Researcher: The starting design is a 65-residue minibinder against a DUF2867 domain-containing protein from Actinomycetota. How does it sit?

Target: MPAIVQEREVPAHITAAGAMDRPDYVDLFTVVAGQAPGRSPEEWARTALSGAGVGGQILWRIVLGLRLEPSPDAIGGWTIGDRTPTWIRLEADSWLLRAHVVFSLDDERLSVATIIRYERPFAALVWSLASVVHRRAMPYLLSRAVAKLSEGSER

Starting design: SALKAYLEATKEFIADYNEELHEEYEEFYEEYGDGDDDGDYYYNEEDTEEFAAALEVFDAVIEAL

Predicted complex (target, then binder):
């Protein structure tokens, strides 16, 4: 029984929160088992991104070339594009593609959308391979985030 | 060429990272999962076929450069 499922359709409010014109790729993962009540979208994003490790950092910064610069307005180098009490949008650019990631809560159930626009002819080729690894990493990162956030939920 | 070298390095890294994730996921699933076979649930056949097809396209493009 999987704790994290990939959804086939993206709700309109998540698409709107994604704020990307003419995306080339979208996926959505939802936590369907496990609990982290009272956690904000920012806490989910911070915890999930912390699990990427060195391999994830190389994928983002070197393979995809994403410009991930630490700042008060960033999480793990991902620029905060906008946020509300129920969702946060993270943004990053590279010479190859633009990426937006939305962490969204619906009745304490977290969903994470990854939205990509290709900026170069070879972006589709690179993402065709990277996207499979991305879709395999997401259940791991989210399951880890559930475990981490549940440890602190006793407050 | 620089593009060819980039694509070769990209292919090699992503393939290695894919294997690393599989091992990390199985280890994590043993701690939090509910059965031995459930560890492979997140490595479905469709994604595996997609990965192999993408590798073939990578190889074809690299060869043409």
């Amino acid at each position: 029984m999987p704790a994290i499922v990939q959804e086939r359709e993206v709700p309109a409010h998540i698409t709107a929160a994604g704020a990307m014109d003419r995306p080339d790729y979208v996926d959505l993962f939802t936590v369907v088992a496990g609990q982290a009540p009272g956690r904000s979208p920012e806490e989910w994003a911070r915890t999930a991104l912390s699990g990427a490790g060195v391999g994830g950092q190389i994928l983002w910064r070197i393979v995809l070339g994403l410009r991930l610069e630490p700042s008060p307005d960033a999480i793990g180098g991902w620029t905060i594009g906008d946020r509300t009490p129920t969702w946060i949008r993270l943004e990053a650019d590279s010479w190859l593609l633009r990426a937006h990631v939305v962490f969204s809560l619906d009745d304490e159930r977290l969903s994470v959308a990854t939205i990509i626009r290709y900026e170069r002819p070879f972006a589709a080729l690179v993402w065709s391979l990277a996207s499979v690894v991305h879709r395999r990493a997401m259940p791991y990162l989210l399951s880890r985030a559930v475990a981490k956030l549940s440890e602190g939920s006793e407050r | 060429s620089a593009l060819k070298a980039y694509l070769e390095a990209t292919k090699e890294f992503i393939a290695d990272y894919n294997e690393e994730l599989h091992e990390e996921y199985e280890e994590f699933y043993e701690e939090y999962g509910d059965g031995d076979d459930d560890g492979d649930y997140y490595y479905n056949e469709e994604d595996t076929e997609e990965f192999a097809a993408a590798l073939e396209v990578f190889d074809a493009v690299i060869e043409a450069l």

Modeller: All structures and binding effects here are computed, not measured. Binder helices 1 and 3 cover a hydrophobic patch that includes target Leu59, Val63, Leu125, Leu129 and Val133. Farther along helix 1, Tyr25 and Phe28 meet target Tyr140. Helix 2 touches the target's N-terminus, while Asp47 and Glu50 of helix 3 form salt bridges with target Arg135. Each candidate mutates the best design so far, the parent.

Researcher: Sort Phe13→Leu, Asp47→Ser, Glu50→Phe and Phe58→Leu, taken together: stronger binder, weaker binder, or no change?

Modeller: Much weaker, by prediction, with no reliable pose. The candidate removes both acids that pair with target Arg135 and shrinks two rings on the hydrophobic patch. Either could matter, but their effects cannot be separated.

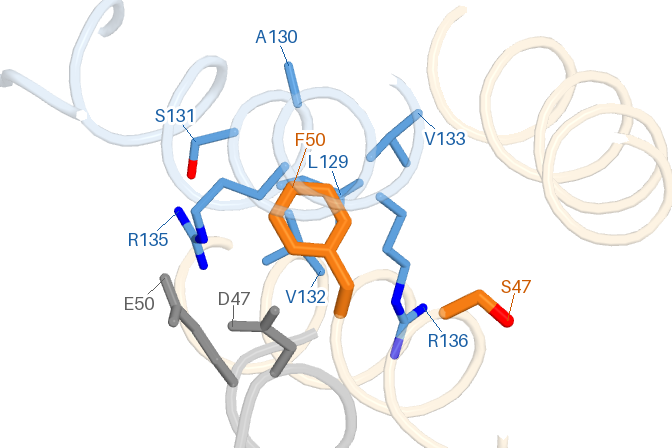
Glu50→Phe and Asp47→Ser near target Val132, Arg135 and Arg136, overlaid on the parent's pose, with old side chains gray, new ones orange and target residues blue. These views use one predicted model apiece and draw its polar contacts as dashes; some don't hold up in repeat predictions, and the text doesn't count them.

Researcher: Is a candidate with Tyr6→Glu, Tyr25→Leu, Tyr41→Pro and Phe51→Met better, worse, or the same?

Modeller: Worse, as modelled. Binder Tyr6 hydrogen-bonds to the backbone of target Val63 and rests against Trp95 and Val126, whereas glutamate finds no lasting contact. Pro41 lets go of target Pro2, Met51 misses target Val133, and Leu25 trades target Pro139 for Arg136. Losing aromatic surface probably contributes.

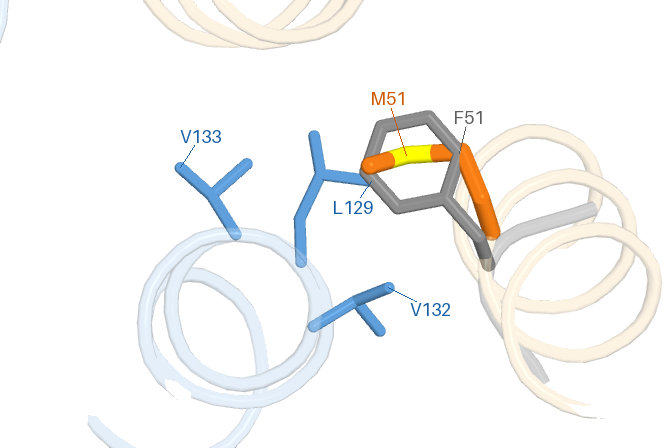
Phe51→Met beside target Leu129, Val132 and Val133.

Researcher: Where does Phe13→Tyr with Ile14→Ala, Asp38→Tyr and Tyr42→Leu stand relative to the parent?

Modeller: Behind it in predicted binding. Binder Tyr13 keeps its packing and adds a hydrogen bond to the backbone of target Gly55. However, Ala14 retains only target Leu129, losing Leu59, Ala130 and Val133. Leu42 gives up backbone hydrogen bonds to target Ala3 and Ile4, and Tyr38 finds no partner. These losses may outweigh the added bond.

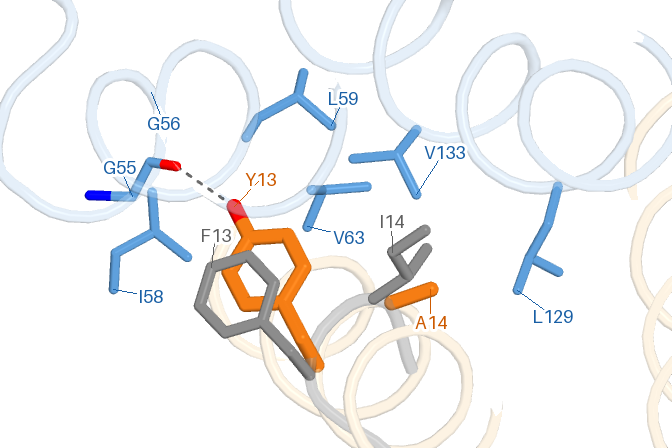
Phe13→Tyr and Ile14→Ala near target Gly55, Leu59, Val63 and Leu129.

Researcher: Stronger, weaker or unchanged with Tyr6→Phe, Phe13→Ile, Ile14→Asp and Tyr25→Phe?

Modeller: Far weaker in the prediction, which gives no trustworthy placement. Binder Asp14 would put a charge among target Leu59, Leu129 and Val133, where shedding water is costly. That is a plausible cause, though two tyrosine hydroxyls and the ring at position 13 also disappear.

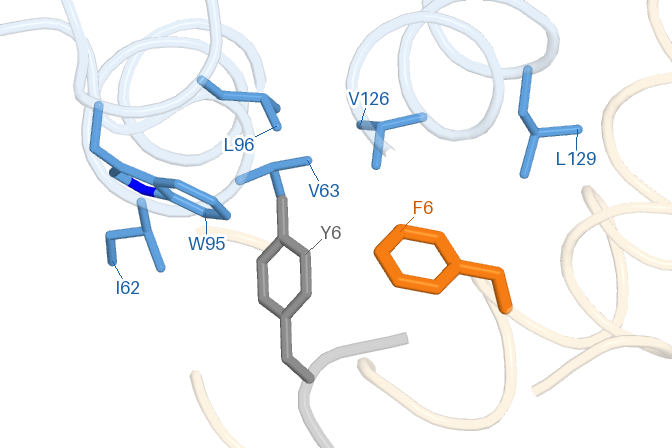
Tyr6→Phe near target Val63, Trp95 and Val126, overlaid on the parent's pose.

Researcher: Better, worse or the same with Glu24→Ile, Asp47→Asn, Phe51→Trp and Leu55→Arg?

Modeller: Predicted to be much worse, again without a dependable pose. Binder Asn47 lacks the charge for the salt bridge to target Arg135, Trp51 may crowd target Val132 and Val133, and Arg55 brings a charge to a position facing target Leu129. No single mutation can be blamed.

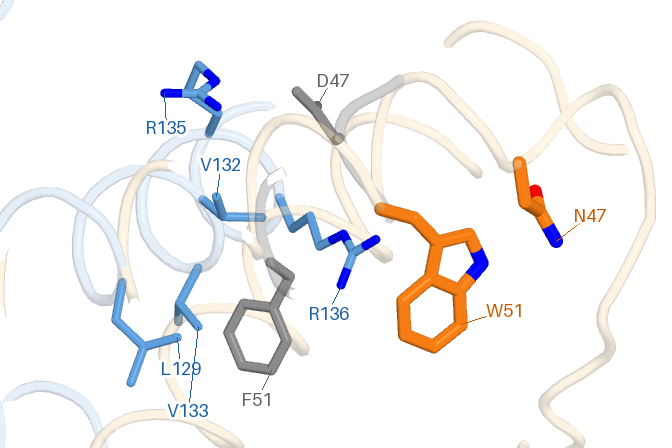
Phe51→Trp and Asp47→Asn near target Val132, Val133 and Arg135, overlaid on the parent's pose.

Researcher: Where do Ile14→Leu, Gly35→Asp, Asp36→Tyr and Tyr43→Phe put the design?

Modeller: Ahead in predicted binding, so this becomes the parent, with all four mutations. Binder Leu14 keeps target Leu129, Ala130 and Val133 but loses Leu59. Phe43 still lies against target Arg136, and positions 35 and 36 make no lasting contact. Elsewhere, binder Glu24 and Tyr32 gain hydrogen bonds to target Tyr140 and Glu151 respectively. The binder may settle more favorably, but the credit belongs to the set.

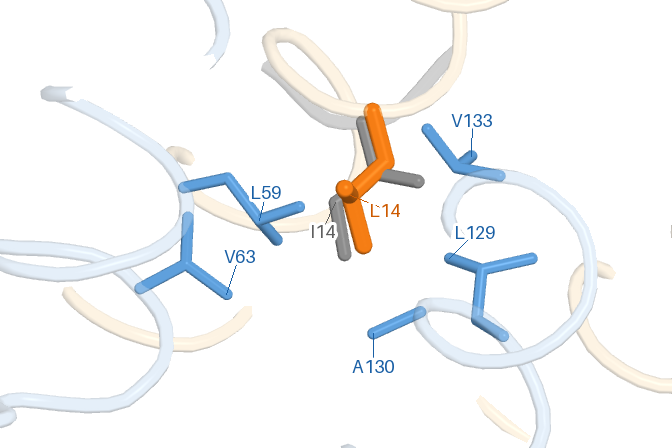
Ile14→Leu among target Leu59, Leu129, Ala130 and Val133.

Researcher: Sort Ala54→Arg alone: stronger, weaker, or no change?

Modeller: A weaker binder, computationally. Binder Ala54 fits against target Ser128 and Leu129. Arginine adds hydrogen bonds to target Ser131 and the Ser128 backbone, but leaves Leu129 and brings positive charge close to Arg135. The salt bridge from binder Asp47 also vanishes, suggesting that repulsion costs more than the new bonds return.

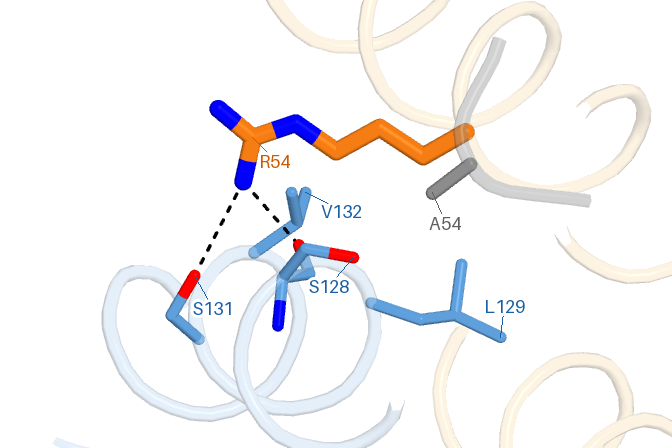
Ala54→Arg beside target Ser128, Leu129, Ser131 and Val132.

Researcher: Is Phe13→Leu by itself better, worse, or the same?

Modeller: Worse, the prediction says. The binder's ring spans target Gly55, Ile58, Leu59 and Val63, while leucine reaches only Ile58 and Val63. Binder Tyr17 also loses its hydrogen bond to the backbone of target Gly56. Hydrophobicity alone seems insufficient without the ring's breadth.

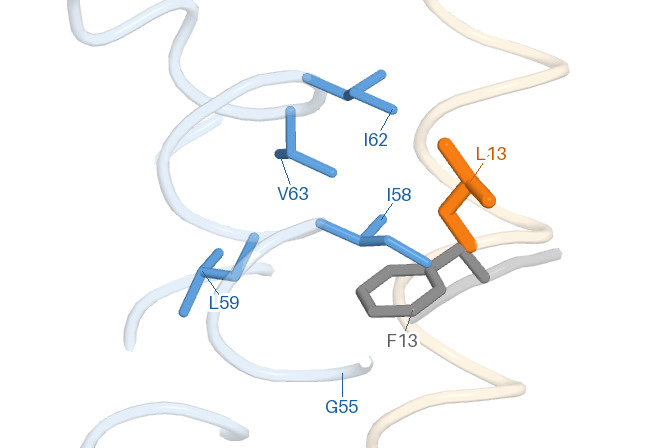
Phe13→Leu beside target Gly55, Ile58, Leu59 and Val63.

Researcher: And where does Phe13→Glu stand?

Modeller: Behind the parent in modelled binding. Glutamate touches only target Ile58, and binder Tyr17 again loses its bond to target Gly56. A carboxylate probably suits this nonpolar surface poorly, though leucine's result suggests that losing the ring is itself costly.

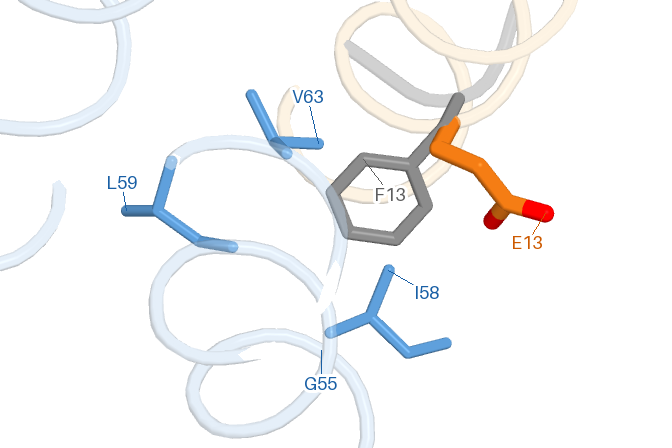
Phe13→Glu near target Gly55, Ile58, Leu59 and Val63.

Researcher: Which bin takes Leu21→Ser, Tyr41→Ile, Ala54→Met and Phe58→Glu: stronger, weaker, or unchanged?

Modeller: Weaker, by prediction. Binder Ser21 loses target Arg136 and Ala137. In this parent, Tyr41 contacts target Pro2 and Val5 and hydrogen-bonds to the Gln6 backbone, but isoleucine only grazes Ile4 and Gln6. Binder Glu58 keeps target Leu125 while losing Val126 and Leu129. Met54 retains alanine's partners, so the other three look the likelier causes.

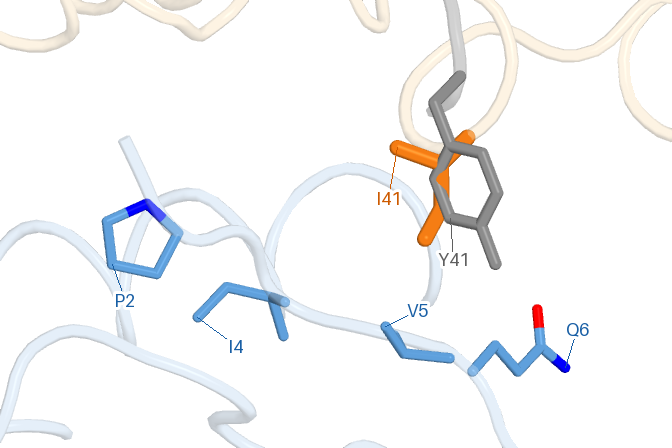
Tyr41→Ile beside target Pro2, Ile4, Val5 and Gln6.

Researcher: Better, worse or the same for Tyr6→Trp, Tyr41→Glu, Asn44→Ser and Thr48→Gln?

Modeller: Worse, as computed. Despite its size, binder Trp6 keeps only target Val126, losing Trp95 and the bond to the Val63 backbone. Glu41 leaves the target's N-terminus, and both Ser44 and Gln48 lose touch with target Arg136, which Thr48 hydrogen-bonds to. Several anchors go together, so their individual worth is unclear.

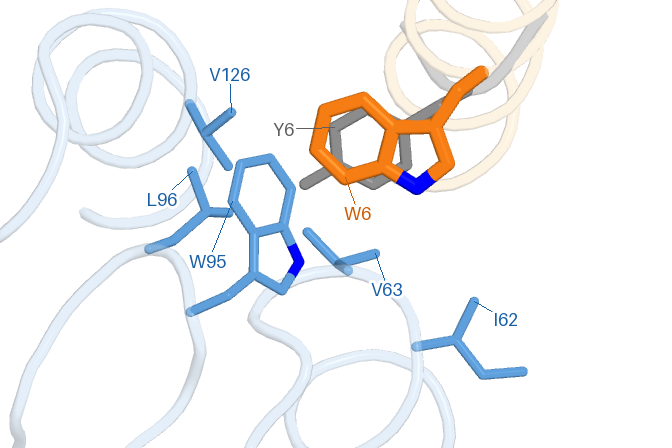
Tyr6→Trp near target Val63, Trp95 and Val126.

Researcher: Where does Phe28→Gln with Glu50→Ala, Ala54→Glu and Phe58→Ile stand?

Modeller: Far behind in predicted binding. Binder Phe28 covers target Tyr140, Ser143, Arg144 and Ala147, while glutamine just brushes Tyr140. Ala50 drops a salt bridge to target Arg135, and Ile58 retains only target Leu129, although Glu54 keeps its partners. Loosening separate regions at once may explain the large fall.

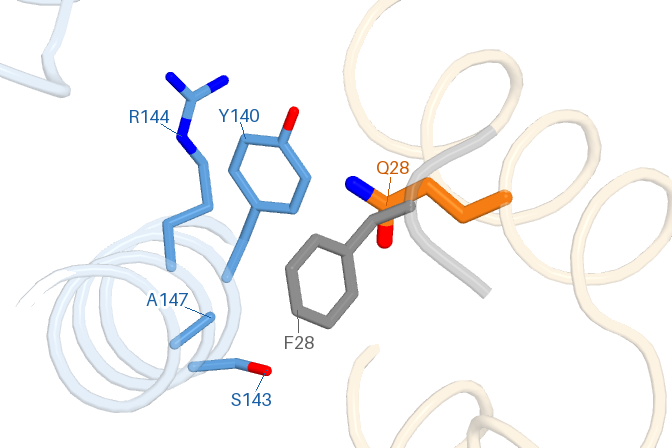
Phe28→Gln beside target Tyr140, Ser143, Arg144 and Ala147.

Researcher: Sort Thr10→Ile, Phe13→Met, Phe28→Leu and Val61→Asn: stronger, weaker, or no change?

Modeller: Predicted weaker. Binder Ile10 gains target Val126, but Met13 loses target Gly55 and Leu59 while picking up Ile62. Leu28 falls short of target Ala147, and Asn61 sets a polar group against target Leu125. Binder Tyr17 loses its backbone partner again, consistent with the ring at 13 helping to seat it.

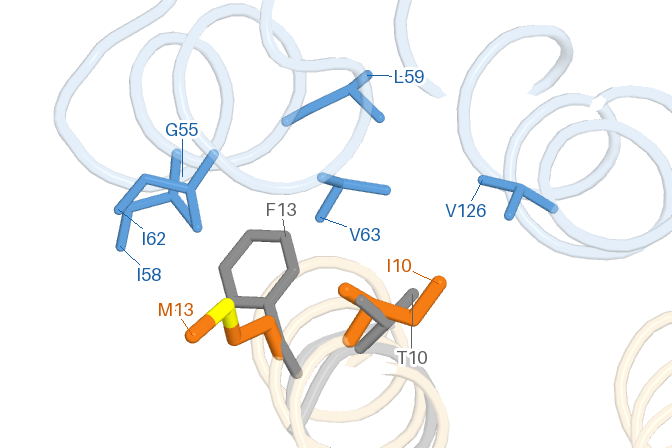
Phe13→Met and Thr10→Ile near target Leu59, Ile62, Val63 and Val126.

Researcher: Is Gly39→Leu better, worse, or the same?

Modeller: Better in the prediction, and it is carried forward as the parent. The contacts don't explain why: neither residue steadily touches the target, and binder Asp38 loses a hydrogen bond to the backbone of target Ala3. Leucine favors helices more than glycine does, so it may steady helix 2.

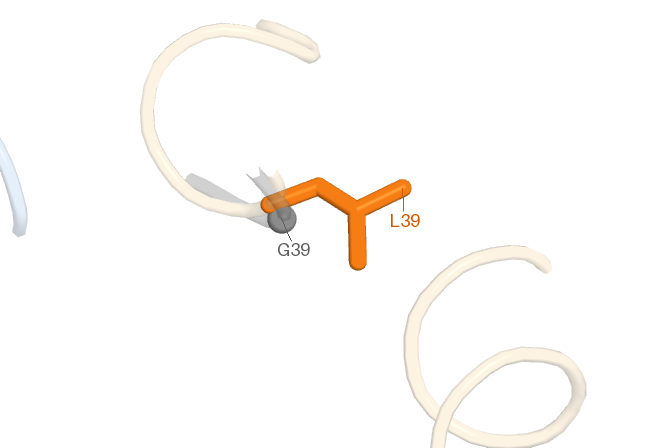
Gly39→Leu, with no target residue close enough to be drawn.

Researcher: Where does Asp47→Ile stand against that parent?

Modeller: Far behind, with no credible predicted pose. Isoleucine cannot replace the binder's salt bridge to target Arg135. This mutation comes alone, and the candidates containing serine or asparagine here also lose their pose, which suggests the negative charge matters greatly.

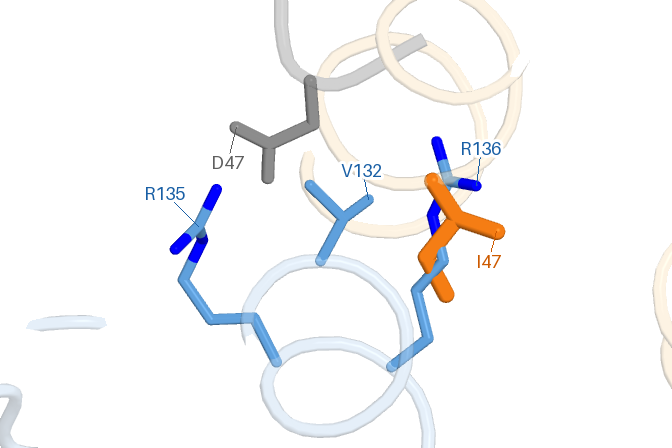
Asp47→Ile near target Val132, Arg135 and Arg136, overlaid on the parent's pose.

Researcher: Stronger, weaker or unchanged with Tyr25→Ala?

Modeller: Much weaker, as modelled. Binder Tyr25 lies against target Arg136 and Tyr140, with hydrogen bonding to the target backbone there. Alanine scarcely reaches Tyr140, and neighboring binder Glu24 loses its hold on that residue too. The tyrosine appears to support this whole stretch.

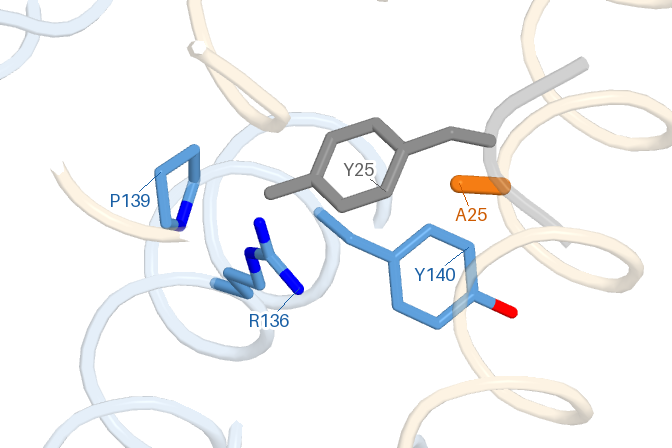
Tyr25→Ala beside target Arg136, Pro139 and Tyr140.

Researcher: Which design comes out best overall?

Modeller: The one carrying Ile14→Leu, Gly35→Asp, Asp36→Tyr, Gly39→Leu and Tyr43→Phe. Its predicted binding is far better than the starting design's, and its interface is modelled with confidence.

Final design: SALKAYLEATKEFLADYNEELHEEYEEFYEEYGDDYDDLDYYFNEEDTEEFAAALEVFDAVIEAL

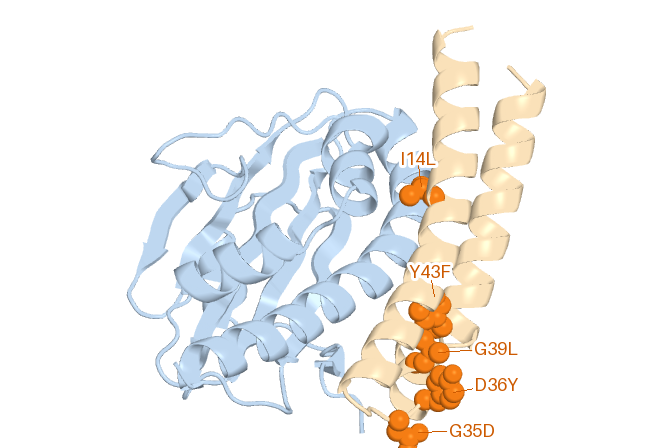
The final complex, with the target pale blue, the binder pale orange and side chains that differ from the start as orange spheres.

Researcher: What does this target want from a binder?

Modeller: The predictions favor broad hydrophobic coverage with well-placed polar anchors. Single mutations give the clearest evidence: the binder benefits from phenylalanine at 13 over target Gly55 to Val63, tyrosine at 25 against target Arg136 and Tyr140, and aspartate at 47 facing target Arg135.

Grouped mutations suggest, less firmly, keeping the binder's Tyr6, Tyr41 and Tyr42 for packing and hydrogen bonds to the target backbone, and Phe28, Phe51 and Phe58 for their broad rings. They also support a bulky aliphatic residue at 14 and an acid at 50. Away from the interface, leucine is favored over glycine at 39.

The predictions argue against shrinking the interface aromatics, putting charges on the hydrophobic patch, removing the acids beside target Arg135, or bringing positive charge near it. An added hydrogen bond is not expected to help if it disturbs those contacts.